A helical minibinder against a Bradyrhizobium nuclear transport factor 2 family protein

The target was a nuclear transport factor 2 family protein from Bradyrhizobium, and the binder had 65 residues. All structures, and all gains, losses and ties in binding, were computational estimates rather than measurements.

Target sequence: MTELPNLHPAAAASLEKWHAMIAGKDLGDLPSITHPEVVFHMPTAINPYHGIEPLVLTMSNAVQIFEEFSYHRQAATADGRNVVLEFSAKVGGKMAKGVDFIRFDGAGKIVELEVMMRPLSGAQALATEMAKRISGALPAESEVK

Starting binder: SKDPTAEEVLALFDEAKAATRENGLDTSDLDEAERKFRKSKGSPTTRRRYGILLGFIISVMRAAQ

A model of the two together, with the target as the first chain:
Amino acid sequence: MTELPNLHPAAAASLEKWHAMIAGKDLGDLPSITHPEVVFHMPTAINPYHGIEPLVLTMSNAVQIFEEFSYHRQAATADGRNVVLEFSAKVGGKMAKGVDFIRFDGAGKIVELEVMMRPLSGAQALATEMAKRISGALPAESEVK
Amino acid sequence: SKDPTAEEVLALFDEAKAATRENGLDTSDLDEAERKFRKSKGSPTTRRRYGILLGFIISVMRAAQ
Repeated sequence: MTELPNLHPAAAASLEKWHAMIAGKDLGDLPSITHPEVVFHMPTAINPYHGIEPLVLTMSNAVQIFEEFSYHRQAATADGRNVVLEFSAKVGGKMAKGVDFIRFDGAGKIVELEVMMRPLSGAQALATEMAKRISGALPAESEVK
Repeated sequence: SKDPTAEEVLALFDEAKAATRENGLDTSDLDEAERKFRKSKGSPTTRRRYGILLGFIISVMRAAQ
């Protein structure tokens, strides 16, 4: 793991937890490092989502879909508040690369996440795999009113 | 408030399926998910979660087209 000497200590602590959650494919503790009003930019969407629920829901499914996930280059901005993490993965056998661009507040909470992906066929494969998971995420009959 | 109605979620299913077809891809997973949604119809939590994931699928499929 490459060190980021410019990163604010509270953000670095949160980033360590981020990596542990990604490696374990378990984002249940993501709220503990995330601001409740977090802004989440999905690949290809003009409008972001707001709040912890869309972030946890989407990322929890994405970490299960990605195969051979690996982080590569990383950098931090001079203010110590932003980090960029380059990743690669396979999705349904197709190559995908992207970046997680993460902004932290002064307490080290994630206030913004922007995910960018290439190529487009890799992003499409992610959507295809997500469609397979959408109905399995929710108990159907116990919630009918 | 911000929770979608059942009709709004069904409209998102229609959009997701149309966008998937425009990419030449099969919609059977979305057909099955819609069928399960119609049986539950859903708490606000269920409708919100479907909306989030369908929105993601729509955004990707439209960009790919």

The starting design met the target mainly through its third helix. Binder L53, F56, I57 and V60 covered a largely nonpolar surface that included target M42, L57, A127, M130 and I134. Binder R48 and R49 formed salt bridges with target E53, and binder S59 hydrogen-bonded to target T44. The second helix lay against target A131, K132 and S135, while the first reached target Q124 through N23. Each mutant was compared with the parent, the best design up to that point.

1. The L25M+L30N+S59L mutant was predicted to bind far less strongly than the starting design. Binder residue 25 moved from target Q124 to A131 and K132, and residue 30 left target A131 to hydrogen-bond with the S135 backbone. Leucine at binder 59 touched target A45 and Y49 but lacked serine's bonds to T44. The whole pose had changed, and no single mutation could be blamed.

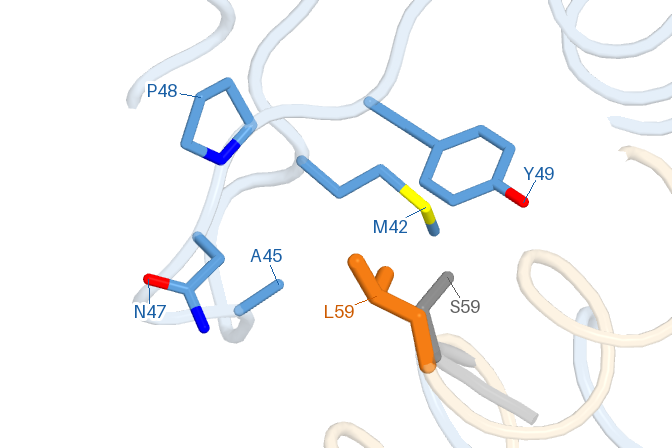
S59L near target M42, A45 and Y49, with the parent overlaid on the mutant's pose; old side chains are gray, new ones orange and target residues blue. Only one of the repeated predictions is pictured each time, with dashes for its possible hydrogen bonds; the text counts only contacts that most of the models share.

2. L53S+S59N produced much looser predicted binding than the parent. Binder L53 had touched target L57, M130 and I134, whereas serine reached only I134. Binder residues 59 and 60 also lost their hydrogen bonds to target T44. A small polar group was plausibly a poor cover for the hydrophobic patch, although its effect was not separated from that of S59N.

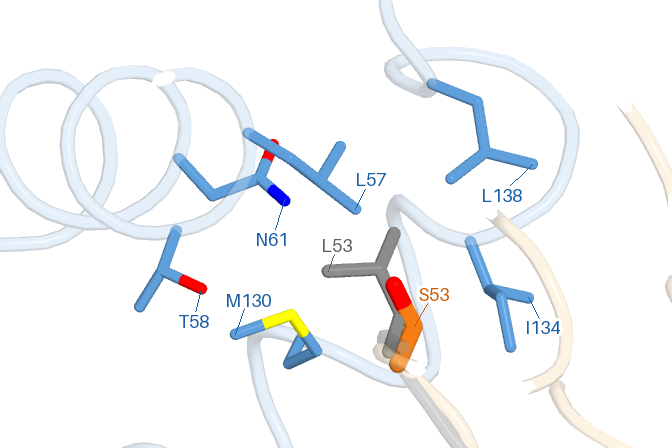
L53S with target L57, M130 and I134.

3. N23T+R48K was a predicted loss for binding. Threonine at binder 23 gave up the hydrogen bond to target Q124 and merely grazed A131. Lysine preserved the charge at binder 48 but made no lasting contact in place of the salt bridge to target E53. The pose shifted too, obscuring each mutation's part.

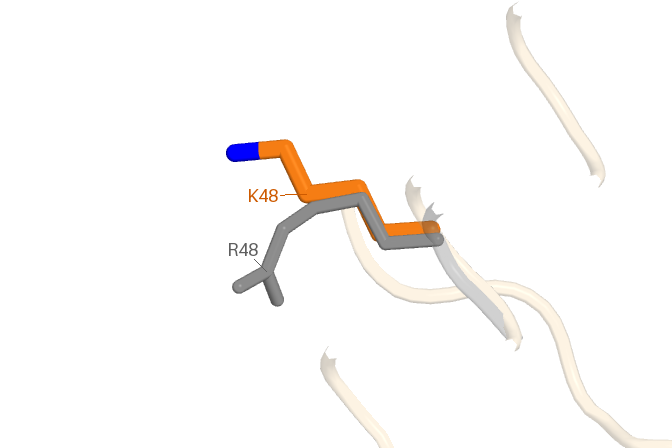
R48K, with the parent overlaid on the mutant's pose and no target residue near enough to draw.

4. With L53F+M61S, the binder was expected to hold the target far less strongly. The mutant could not be placed reliably, so its contacts were unknown. Phenylalanine may have crowded the space beside target L57, M130 and I134, or serine may have been too short to replace methionine against target Q124 and A127.

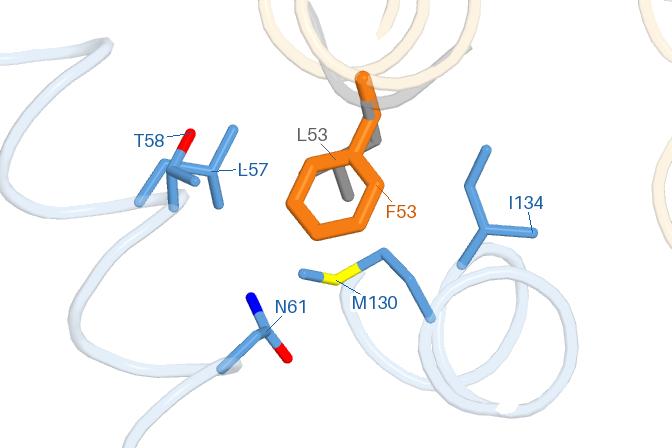
L53F near target L57, M130 and I134, with the mutant overlaid on the parent's pose.

5. Introducing R48L loosened predicted binding. Arginine had both lain against target E53 and paired with its charge, while leucine only brushed it. In this parent, a nonpolar side chain was apparently a poor substitute beside the carboxylate.

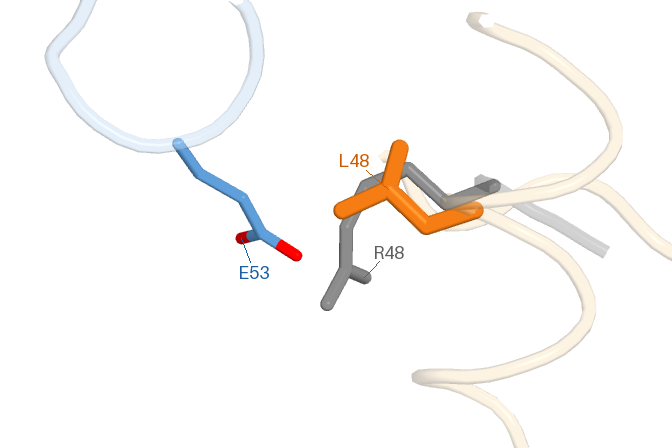
R48L with target E53.

6. The Y50W mutant was predicted to bind less strongly. Tyrosine had touched target I134 and L138, but tryptophan kept only I134. Binder L54 lost its own contact with that isoleucine, while binder F56 gained one with target T58. The larger ring may have disturbed the seating of the helix.

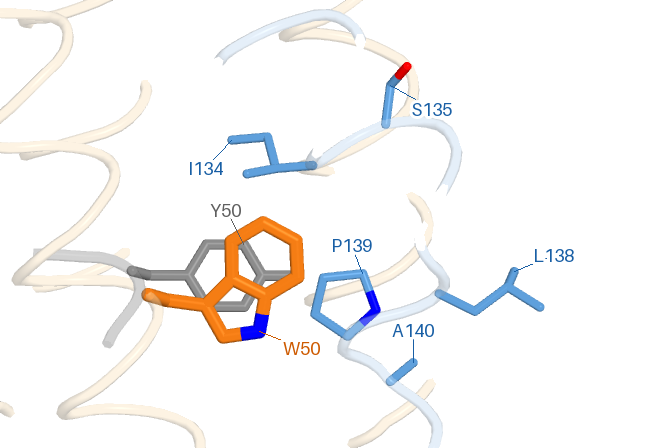
Y50W with target I134, S135 and L138.

7. Relative to the parent, A33M+S40I+T46E gave much looser predicted binding. No dependable pose emerged. Binder A33 had sat against target S135, where methionine may have lacked room, and T46 against target L138, an unpromising neighbour for a charge. Binder S40 had hardly reached the target. The individual effects remained unresolved.

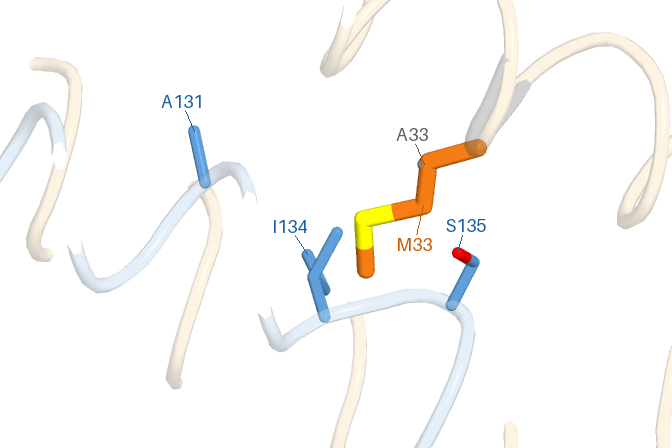
A33M near target A131, I134 and S135, with the mutant overlaid on the parent's pose.

8. R48L+Y50F was a computed loss for binding. Leucine again had only a glancing contact with target E53. Phenylalanine retained target I134 and L138 and added A137, so this packing did not require the tyrosine hydroxyl. Since R48L alone had been unfavorable, it could have accounted for the result, and the starting design remained the parent.

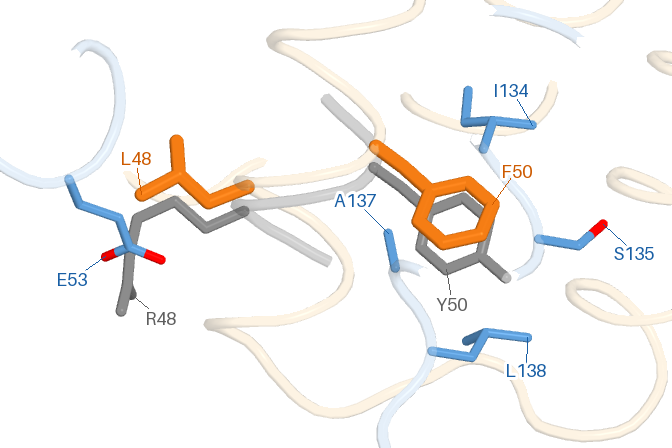
R48L+Y50F with target E53, I134, A137 and L138.

9. Given L54F+S59Y, the binder was predicted to bind far less strongly. Binder residue 54 lost its hold on target I134. Tyrosine at binder 59 left target T44, spread across M42, A45, N47, P48 and Y49, and hydrogen-bonded to the N47 backbone. These contacts belonged to an altered pose, suggesting that the original one could not accommodate one or both rings.

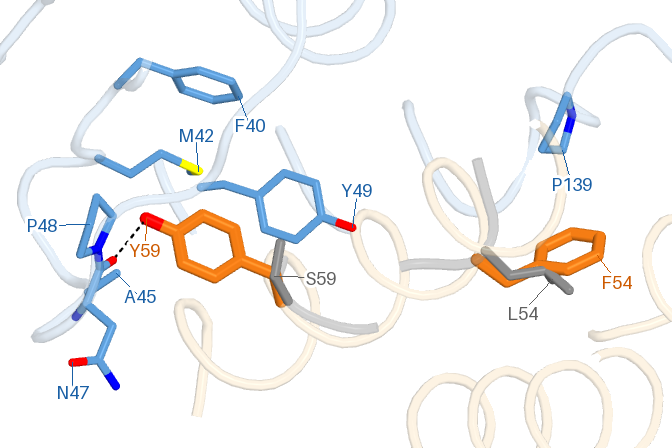
L54F+S59Y near target M42, A45, N47 and Y49, with the parent overlaid on the mutant's pose.

10. Introducing D29A+G42A+G55D tightened predicted binding, and this mutant became the parent. Binder G55 had scarcely met target Y49, whereas aspartate hydrogen-bonded to it. Alanine at binder 29 kept target A131 and K132, and alanine at 42 made no persistent contact. Binder F56 gained target P43, but I52 lost its backbone bond to target Y49, I57 lost target M130, and R48 no longer lay against target E53, keeping just the salt bridge. The new bond, or the replacement of a flexible helical glycine, may have helped, but no mutation was tested alone.

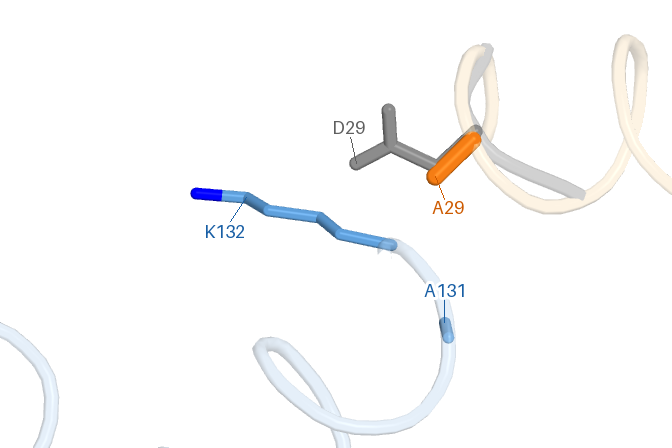
D29A with target A131 and K132.

11. The E22A mutant was predicted to bind more strongly, and the mutation was carried forward. Neither side chain at this position in the binder's first helix held a contact with the target, although binder I57 regained target M130. The effect was presumably indirect, and the contacts did not reveal its mechanism.

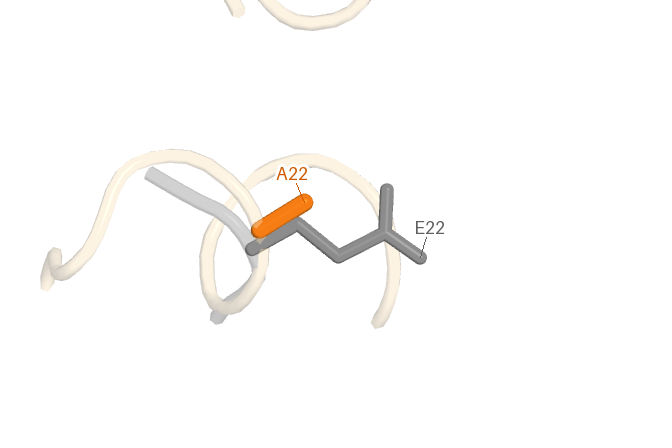
E22A, with no target residue near enough to draw.

12. S40T+Y50V produced tighter predicted binding than the parent, and both mutations were kept. Binder S40 had only skimmed target E141, while threonine rested on P139 and E141. Valine at binder 50 retained target I134 but released L138. Binder R35 gained a salt bridge to target E141 and K36 a hydrogen bond to the target S135 backbone, although binder E32 came close to the like charge of E141. The smaller residue at 50 may have let the second helix settle closer. Tryptophan had also given up target L138, so its bulk seemed a likelier fault than that lost contact.

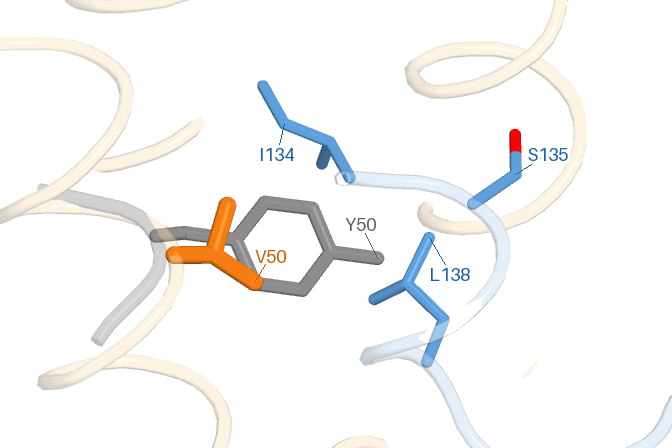
Y50V with target I134, S135 and L138.

13. F37H+L53T+L54K was a large predicted loss, and left the pose uncertain. In the parent, binder F37 had touched target L138, L53 had covered target L57, M130 and I134, and L54 had also met I134. Putting polar or charged groups at all these positions probably deprived the hydrophobic surface of suitable partners.

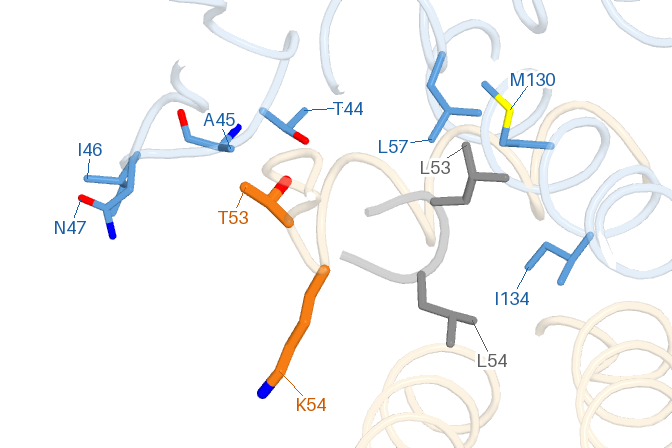
L53T+L54K near target L57, M130 and I134, with the mutant overlaid on the parent's pose.

14. With R35E, the binder was expected to bind about as strongly, and the parent was retained. The salt bridge to target E141 disappeared, as did the contact of binder T40 with target P139. Binder E32 was also no longer close to E141, so relief of repulsion may have offset the loss, or this peripheral bridge may have been worth little.

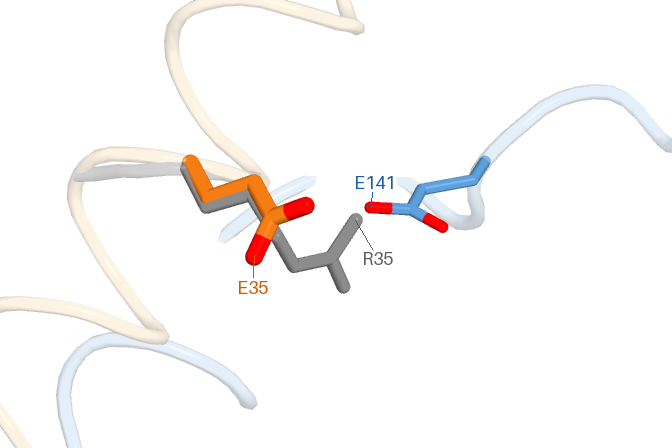
R35E with target E141.

15. Introducing L25D+T46I left predicted binding steady, and neither mutation was kept. Aspartate barely reached target Q124, against which leucine had rested. Binder N23 lost its hydrogen bond to that glutamine, while binder A64 gained contact with it. Isoleucine at binder 46, like threonine, only grazed target A137, L138 and P139. These edges of the interface appeared tolerant.

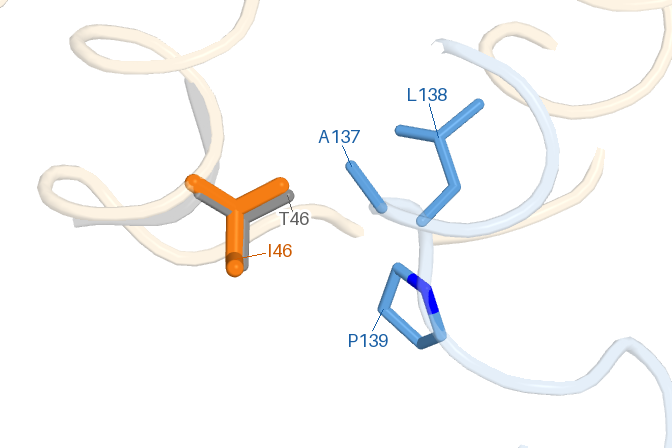
T46I with target A137, L138 and P139.

16. The T40I mutant was predicted to bind about as strongly as the parent and was not adopted. Isoleucine kept target P139 but lost E141, and binder A64 gained target Q124. Both the attraction of binder R35 and the repulsion of binder E32 at target E141 vanished, again suggesting little net contribution from these charges.

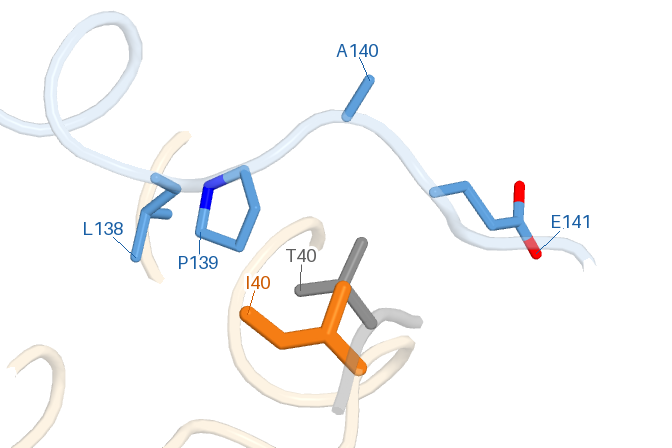
T40I with target P139 and E141.

17. S59T gave predicted binding equivalent to that of the parent, which stayed in place. Threonine still touched target A45, but binder residues 59 and 60 lost their hydrogen bonds to target T44. New contacts, including binder M61 with target T128 and T40 with target V144, may have compensated. The bonds were thus not indispensable, and the earlier mutants with leucine, asparagine or tyrosine here may have suffered from side-chain size or from their accompanying mutations.

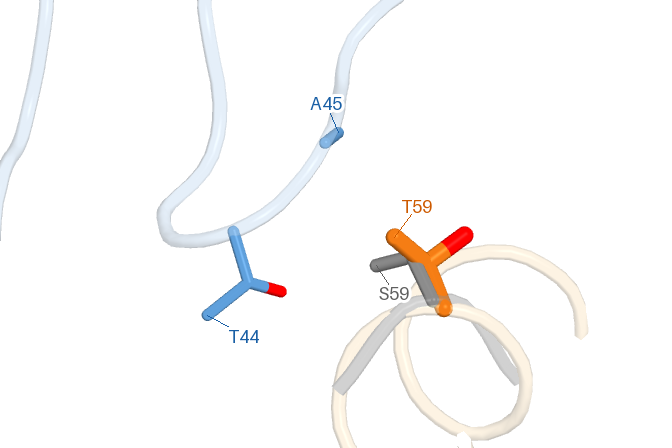
S59T with target T44 and A45.

18. R48S was computed to be binding-neutral and was not kept. Serine abandoned the salt bridge to target E53 and made no stable contact. The contrast with R48L might reflect the later parent, in which arginine had already lost its packing against E53, or a preference for polar residues here. The contacts did not distinguish these explanations.

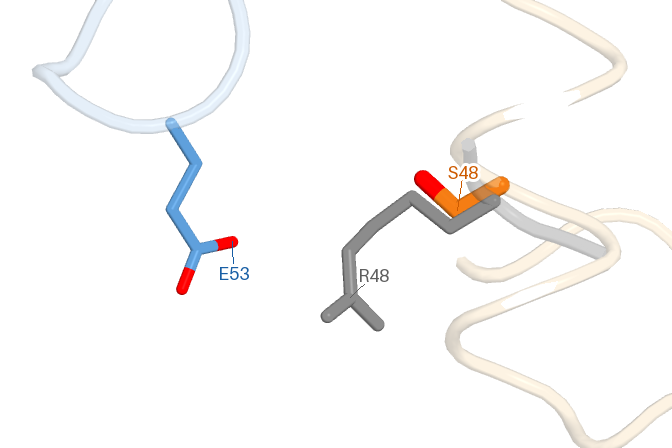
R48S with target E53.

The best design was mutant 12, which carried E22A+D29A+S40T+G42A+Y50V+G55D. It had a confidently modelled interface and was predicted to bind far more strongly than the starting design.

Final binder: SKDPTAEEVLALFDEAKAATRANGLDTSALDEAERKFRKTKASPTTRRRVGILLDFIISVMRAAQ

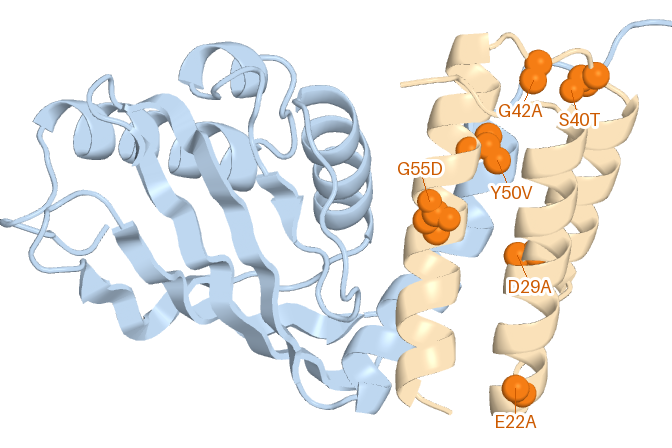
The final complex, with the target pale blue, the binder pale orange and side chains that differ from the start as orange spheres.

The predictions favored a hydrophobic face on the binder's third helix, with L53, L54, F56, I57 and V60 covering the surface around target M42, L57, A127, M130 and I134. Every mutant that replaced binder L53 or L54, whether with a polar or an aromatic residue, fared far worse, though always alongside other mutations. Small side chains were favored at binder 59, where serine or threonine fitted beside target T44 and A45. At binder 50, valine against target I134 belonged to an improved design, while tryptophan was unfavorable.

Around this core, the predictions favored combinations that included aspartate at binder 55 for target Y49 and threonine at 40 for target P139 and E141. Alanine at binder 22 was favored on its own, without direct contact. Binder R49 paired with target E53 and was never varied, whereas the salt bridges from R35 and R48 were each dispensable in the last parent, although leucine at 48 had been unfavorable earlier. The changes most worth avoiding, by these estimates, were polar groups on the hydrophobic face and added bulk where the third helix already lay close to the target.